# Designing a minibinder against a bacterial cytochrome c domain

The target was a bacterial protein containing a cytochrome c domain, and the sequence used may represent just one domain of it. Its binding site combined a largely nonpolar helical face, edged by charged side chains, with neighbouring loops.

Target sequence: MKTLLLSILLSTTIFANDYSEGYNVYKNKCSSCHAEKMSRDQVLKNMHTLKAPPMLEISNRLKQNVITLDDDDDIKRQLIIAFVKEYIDNPSLDYSMCSAVALEKFGVMPSQKGKLSDREKQAVSEWLYDSFEGIKFQ

Starting binder, 85 residues: MEAAELLEKARIRIKGLKSAEKYARVILEFLKDQFPDNPKVVAVLDKFGSPDFINRFFREHPGDEEKAFEAFAENLAKALEEVEK

The predicted pose of the binder on its target:
């Protein structure tokens, strides 16, 4: 009985990283259009069939384009999370951080307003930032 | 950290930014996330996010997005400092 409880606890910890609330929101609400990861060459090869950029590319581009005055990583993370939450509800060409080529191909993402709860938006936005830390889109 | 101080730390220039107004809305969302339980701060953020108020800054600086954002951020900082006294 004690050994089974320890195994369950260890397994839950491991799966919590793989099945975070944010990842579940991504799988359920975003993955029909956004692949999780693709290399740059895979994106270029499949450009004509893709519906949207992969999440890895989006995460990397956000981190490249948001620059704080004193390079404060905590403030940068919070700004990116706020940006993603605002963009999910109110996407527009005006503040898309995609390349000109990506915008020409994919256009502006359709609004998801009313389709995600505030909790779901927070969770997926945190996942988008956190899950690709140290992973370069190339 | 007080809201005016956090705003100053969060002021950024985003590469490839096409609309400083939309970025100003992101800053407001960010500050509301940090101070959800401070009604004086929330009231300032709601005022600055109202369409008539926020659009004034960007209509008065057409073609100069950075100047419009700087005016917005400076006025927001002053308003936050006033309510945090």
């Amino acid at each position: 009985m004690k050994t089974l409880l320890l195994s369950i606890l260890l397994s839950t910890t491991i799966f919590a990283n793989d099945y975070s609330e944010g990842y579940n929101v991504y799988k359920n609400k975003c993955s029909s259009c956004h692949a999780e990861k693709m290399s740059r060459d895979q994106v270029l090869k499949n450009m004509h069939t893709l519906k949207a950029p992969p999440m890895l590319e989006i995460s990397n581009r956000l981190k490249q384009n948001v620059i704080t005055l004193d390079d404060d990583d905590d403030i940068k993370r919070q700004l990116i999370i706020a940006f993603v939450k605002e963009y999910i509800d109110n996407p527009s060409l005006d503040y898309s951080m995609c390349s000109a080529v990506a915008l020409e191909k994919f256009g502006v993402m359709p609004s998801q307003k009313g389709k995600l709860s505030d909790r779901e938006k927070q969770a997926v936005s945190e996942w988008l930032y956190d899950s690709f830390e140290g992973i370069k889109f190339q | 950290m007080e809201a005016a101080e956090l705003l100053e730390k969060a002021r950024i220039r985003i590469k490839g930014l096409k609309s400083a107004e939309k970025y100003a809305r992101v800053i407001l969302e960010f500050l509301k996330d940090q101070f959800p339980d401070n009604p004086k701060v929330v009231a300032v953020l709601d005022k600055f996010g109202s369409p008539d108020f926020i659009n004034r800054f960007f209509r008065e600086h057409p073609g100069d997005e950075e100047k419009a954002f700087e005016a917005f951020a400076e006025n927001l900082a002053k308003a936050l400092e006033e309510v945090e006294k």

All structures and effects on binding described here came from computational prediction, not from experiment.

At the start, the binder's first helix laid L6 and K9 against target I75, and A10 against target L79. Binder loop residues K18 and S19 met target D94. On the binder's second helix, K22 touched target Y95, V26 sat against target A82, F83 and E86, and F30 covered target Q78 and L79. Binder E29 lay near the like charge of target E86, while binder D33 formed a salt bridge with target K85.

Each mutant carried substitutions in the binder and was compared with the parent, the best design up to that point.

## 1. Positions 6, 12 and 30

L6->V/I12->T/F30->M left predicted affinity about the same. Binder V6 still touched target I75, and M30 took over the ring's contacts with target Q78 and L79, so nonpolar replacements seemed tolerable here. T12 settled against target I67, and binder K9 gained a backbone hydrogen bond to target L69 and a salt bridge to target D72. These additions brought no net advantage, and the parent stayed.

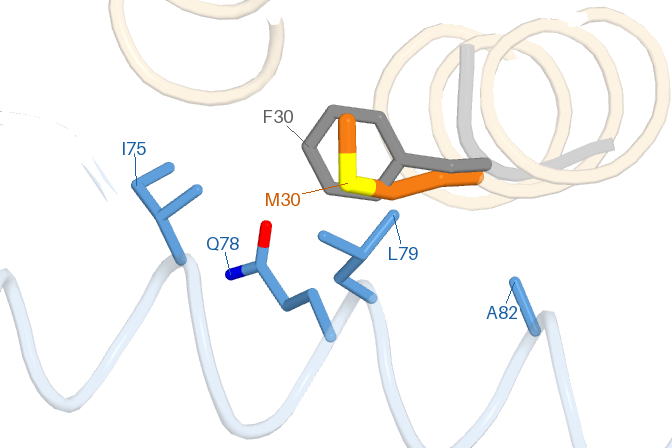
F30->M beside target I75, Q78, L79 and A82, with the old side chain gray, the new one orange and target residues blue. Each close-up shows one of several predicted models, with close polar atoms joined by dashes; some don't hold up in repeat predictions, and the text doesn't count them.

## 2. Position 26

V26->E was predicted to weaken binding greatly. The valine had nestled against target A82, F83 and E86, whereas the mutant could not be docked with confidence. Glutamate probably suffered both from burying a charge against nonpolar side chains and from approaching the acidic target E86.

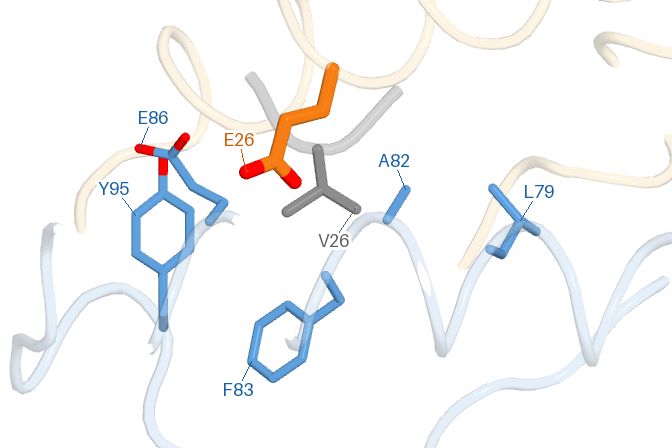
V26->E with target L79, A82, F83, E86 and Y95.

## 3. Positions 13 and 14

The R13->H/I14->L mutant ranked level with the parent, which was retained. Binder R13 had only grazed target N65 and I67, while histidine hydrogen-bonded to the I67 backbone and lay against target I67, T68 and L79. Binder I14 had lacked a steady partner, and leucine merely brushed target L79. The richer contacts at position 13 did not translate into a gain.

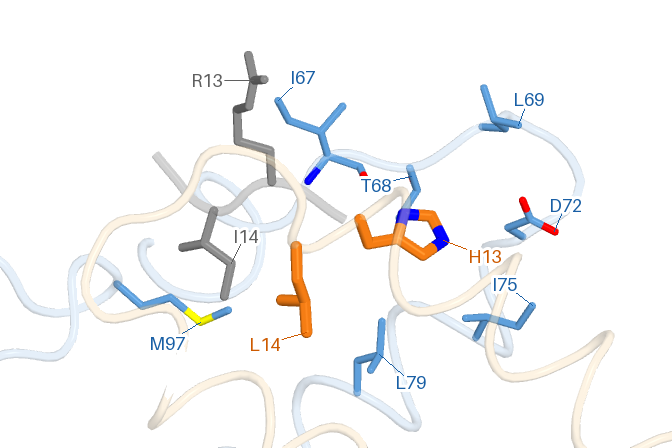
R13->H/I14->L near target I67, T68, L69 and L79, with the old binder laid onto the new pose.

## 4. Positions 10 and 19

With A10->R/S19->R, predicted affinity was far lower. Binder A10 had rested on target L79 and S19 on target D94, but the mutant had no reliable binding geometry. Arginine might complement an aspartate, yet it is long and charged for a place against leucine. The two effects could not be separated.

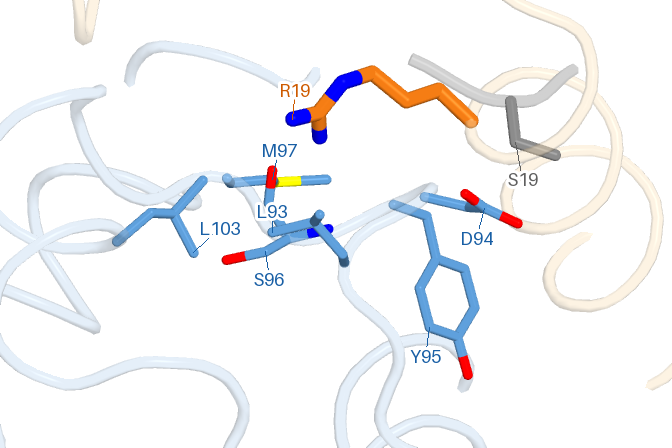
S19->R near target D94, Y95 and M97, with the mutant laid onto the parent's pose.

## 5. Position 14

I14->F was predicted to improve binding, and this mutant became the parent. Where isoleucine had made no lasting contact, the ring reached target V66, F83 and M97. Binder K22 also picked up target S92. Phenylalanine probably spanned a hydrophobic patch that isoleucine, and the leucine of mutant 3, were too short to cover.

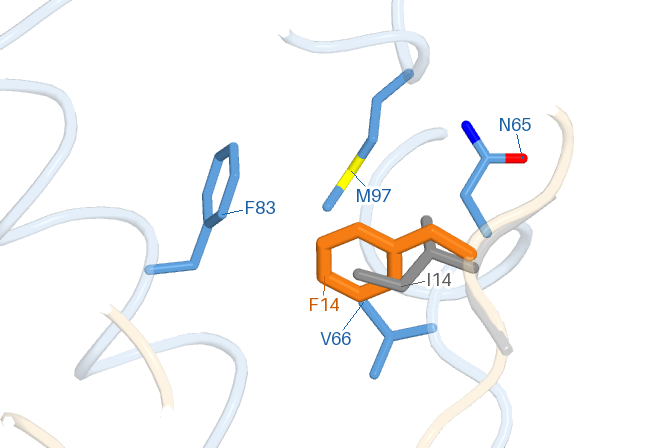
I14->F with target N65, V66, F83 and M97.

## 6. Position 29

The modelled interaction got stronger with E29->Q, which was carried forward. Glutamine kept the parent's contacts with target A82 and K85 but gave up a salt bridge to K85. Contacts from binder I12 to target V66 and from binder F14 to target M97 also lapsed. These losses did not explain the gain. Possibly a neutral amide was cheaper to bury, or avoided the repulsion from target E86 suggested by the starting model.

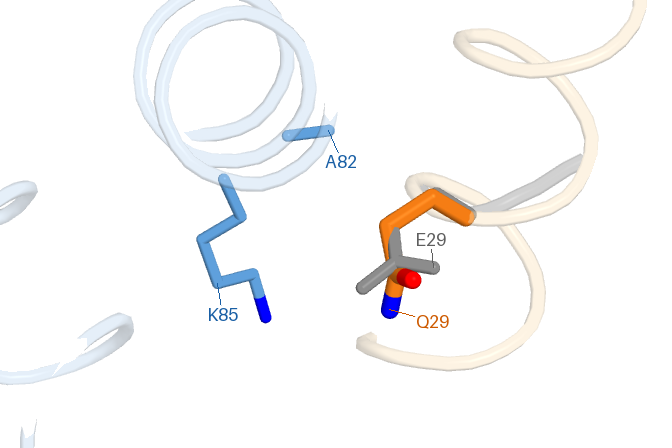
E29->Q beside target A82 and K85.

## 7. Positions 12, 22 and 33

I12->H/K22->G/D33->N ranked better and supplied the next parent. Binder position 12 went from resting on target L69 to skimming target I67, and glycine at 22 lost most of the contact with target Y95. N33 replaced the salt bridge to target K85 with a hydrogen bond, while binder Q34 gained one to target Q78. Neutral polar pairing may have suited this edge of the site, but no single substitution could be credited.

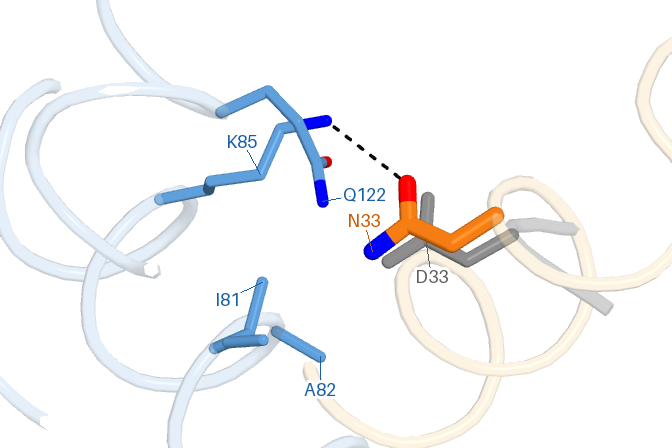
D33->N with target I81, A82, K85 and Q122.

## 8. Positions 13 and 30

R13->L/F30->Y was predicted to impair binding. In this parent, binder R13 shared a backbone hydrogen bond with target I67 and lay along target L69 and L79. Leucine lost that bond and kept only faint contact with the two target leucines. Y30 retained target Q78 and L79, though its added hydroxyl may have been awkward to bury. Either change could have been responsible.

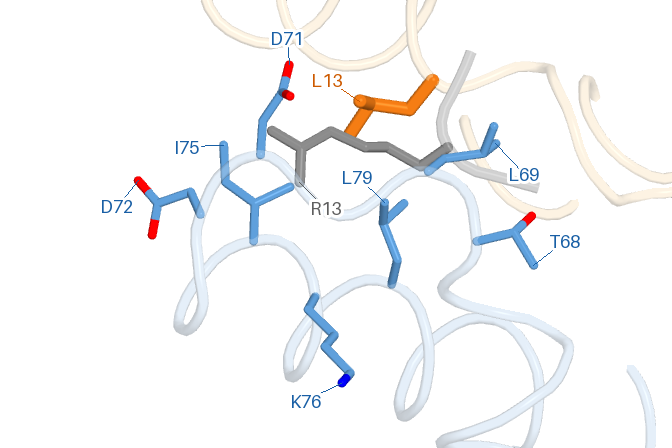
R13->L near target L69, D72, I75 and L79.

## 9. Positions 10, 26 and 29

Predicted affinity was much lower for A10->V/V26->Y/Q29->A. Binder V10 still met target L79. Y26, however, left target A82 and E86, lying against target L79 and F83 and hydrogen-bonding to the L79 backbone. A29 exchanged target A82 and K85 for E86. Binder R25 shifted from target E86 to Y95, and binder Q34 lost its bond to target Q78. This rearrangement suggested that the larger side chains had displaced the second helix, although the three substitutions were confounded.

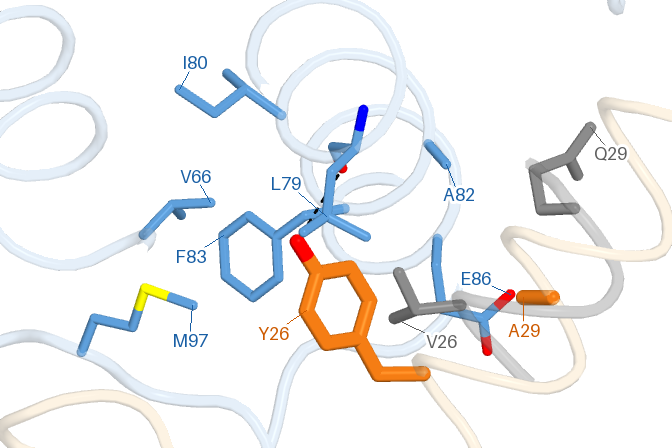
V26->Y/Q29->A with target L79, A82, F83 and E86.

## 10. Positions 10 and 13

A10->G/R13->K made little difference to the modelled interaction, so the parent stood. Glycine only brushed target I75 and L79, where alanine had sat firmly on L79. Lysine lost arginine's backbone bond and nonpolar contacts, keeping a slight touch on target I67. Binder F30 gained contact with target I75, which perhaps compensated.

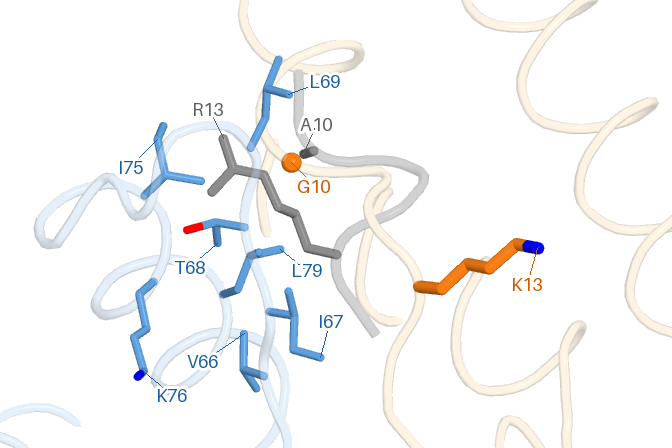
A10->G/R13->K near target I67, L69, I75 and L79.

## 11. Position 13

R13->Q ranked about the same and was not adopted. Glutamine preserved the backbone hydrogen bond with target I67 and the contact with target L79, losing that with target L69. As a lone substitution, it indicated that this parent did not need a positive charge there.

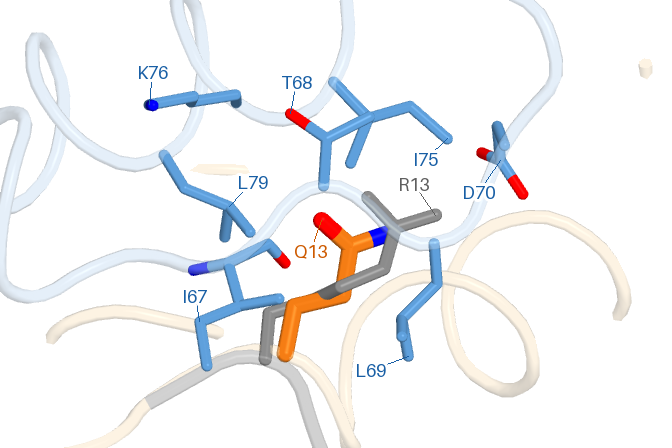
R13->Q near target I67, L69 and L79.

## 12. Position 10

A10->F was predicted to weaken binding sharply. The ring lay on target I75 instead of taking alanine's place on target L79, and binder F14 lost target V66. There was probably too little room for a large side chain, so that accommodating it disturbed the adjoining loop.

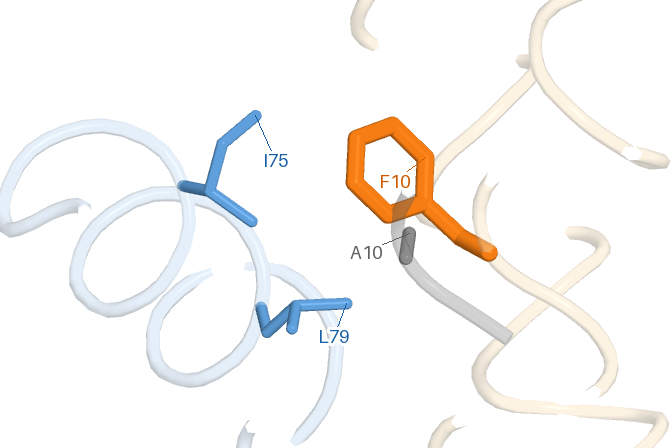
A10->F beside target I75 and L79.

## 13. Positions 26 and 27

The V26->Y/I27->M mutant ranked far worse. Binder V26 had fitted against target A82, F83 and E86, and I27 had just reached target L79, but no trustworthy complex emerged for the mutant. Tyrosine at 26 was the likelier cause, since it also appeared in mutant 9, although methionine may have contributed.

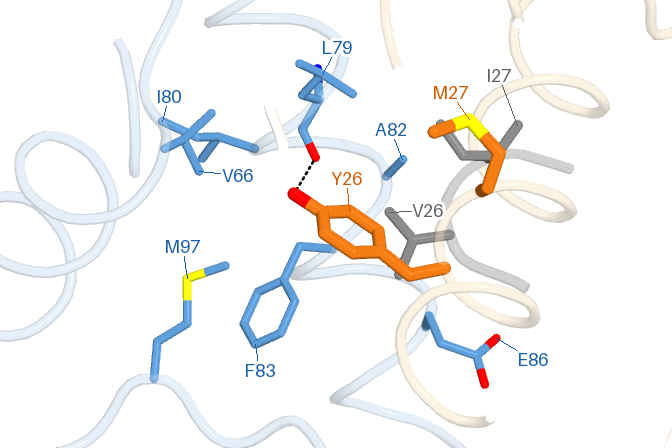
V26->Y/I27->M with target L79, A82, F83 and E86.

## 14. Position 33

With N33->Y, the modelled interaction got much weaker. The ring leaned on target A82 and K85 in place of the hydrogen bond to K85. Elsewhere, binder F14 lost target L79, R25 lost target E86, and V26 lost target A82. A bulky group at this edge apparently loosened the centre of the interface.

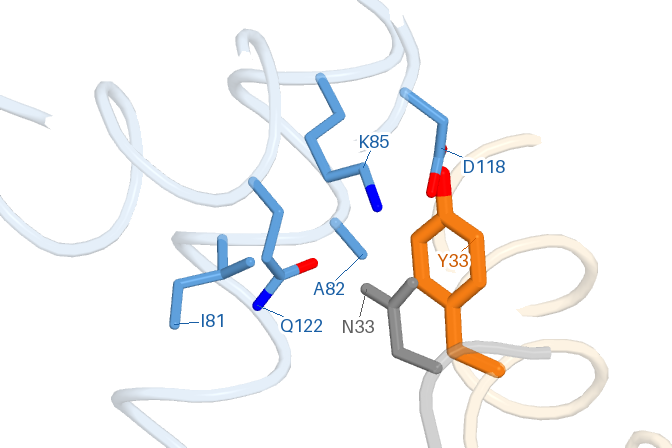
N33->Y with target I81, A82, K85 and Q122.

## 15. Position 26

V26->L was predicted to impair binding severely. Leucine still touched target A82 and F83 but no longer E86, and binder Q29 came away from target K85. One extra carbon and a different branch point were enough, suggesting that the position demanded a particular shape as well as hydrophobicity.

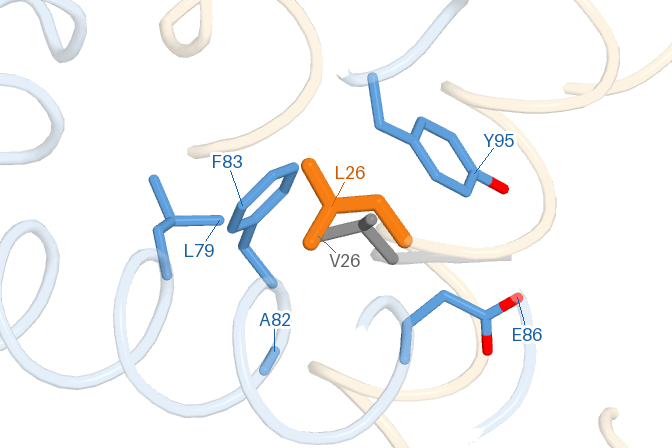
V26->L with target L79, A82, F83 and E86.

## 16. Positions 26 and 29

V26->A/Q29->F gave a far lower predicted affinity. Both original residues had touched target A82, with V26 also reaching target F83 and E86 and Q29 reaching target K85. The mutant's placement was too uncertain to read contacts from. Alanine may have left a cavity, phenylalanine may have crowded the target helix, or both.

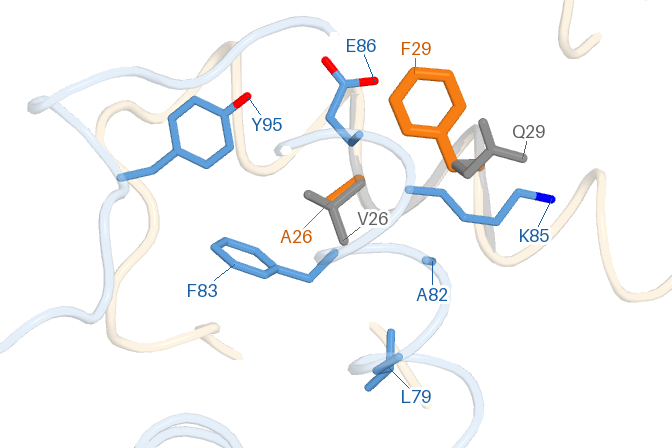
V26->A/Q29->F near target A82, F83, K85 and E86, with the mutant laid onto the parent's pose.

## 17. Positions 27 and 70

I27->H/E70->D was predicted to strengthen binding, and the mutant replaced the parent. Binder H27 only grazed target L79, as isoleucine had, and binder position 70, in the fifth helix, had no persistent target contact in either form. The contacts offered no explanation, though an effect on the binder's own fold was conceivable.

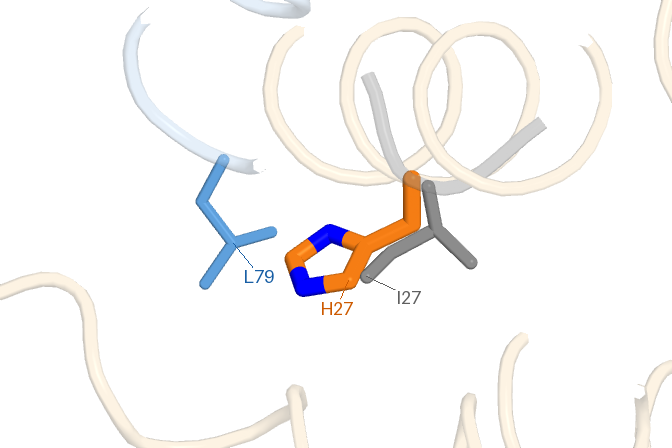
I27->H beside target L79.

## 18. Positions 13 and 25

R13->K/R25->K ranked worse. In this parent, binder R13 had a salt bridge to target D72, alongside its backbone bond to target I67 and contacts with target L69 and L79. Lysine kept only a light touch on I67, and binder L6 lost target I75. Binder K25 retained target E86 and added a hydrogen bond to target Y95. Lysine at 13 had been tolerated in mutant 10, so the cost may have come from losing the newer salt bridge, or from R25->K.

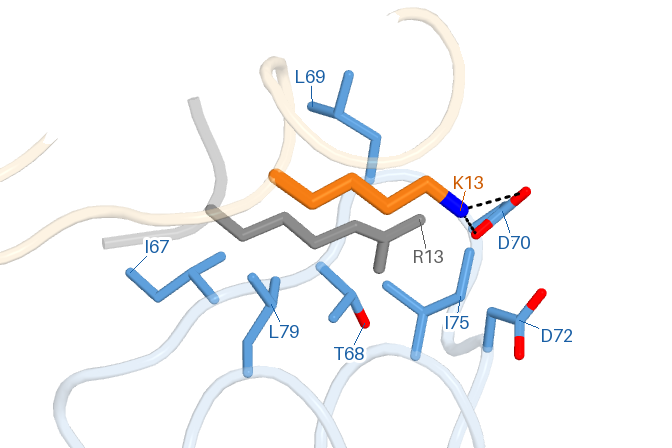
R13->K near target I67, L69, D72 and L79.

## The final design

The best design was mutant 17, which had accumulated I12->H/I14->F/K22->G/I27->H/E29->Q/D33->N/E70->D. It ranked far better than the starting binder, and its interface was predicted with confidence.

Final sequence: MEAAELLEKARHRFKGLKSAEGYARVHLQFLKNQFPDNPKVVAVLDKFGSPDFINRFFREHPGDEEKAFDAFAENLAKALEEVEK

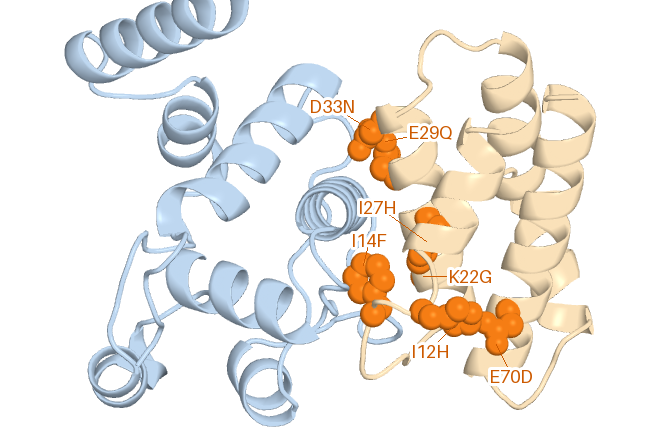
The whole final complex, with the target pale blue, the binder pale orange and side chains that differ from the start as orange spheres.

## What the predictions favored

The predictions favored a close nonpolar fit against the target helix. Binder position 26, facing target A82, F83 and E86, did best as valine, and every mutant that replaced it ranked far worse. Position 10 suited a small residue against target L79, with alanine or glycine tolerated. Position 30 covered target Q78 and L79 as phenylalanine, with methionine a plausible alternative, while binder L6 and K9 rested on target I75.

In the binder's loop, phenylalanine was favored at 14, where it finally met target V66, L79 and M97. Backbone hydrogen bonds joined binder R13 to target I67 and binder K15 to target N65. Position 13 accepted glutamine in an earlier parent, although arginine ultimately added a salt bridge to target D72.

Along the polar edge, the favored design used neutral amides: binder Q29 and N33 at target K85, and Q34 at target Q78. The predictions argued chiefly against bulk at binder positions 10 and 33, and against added size or negative charge at 26.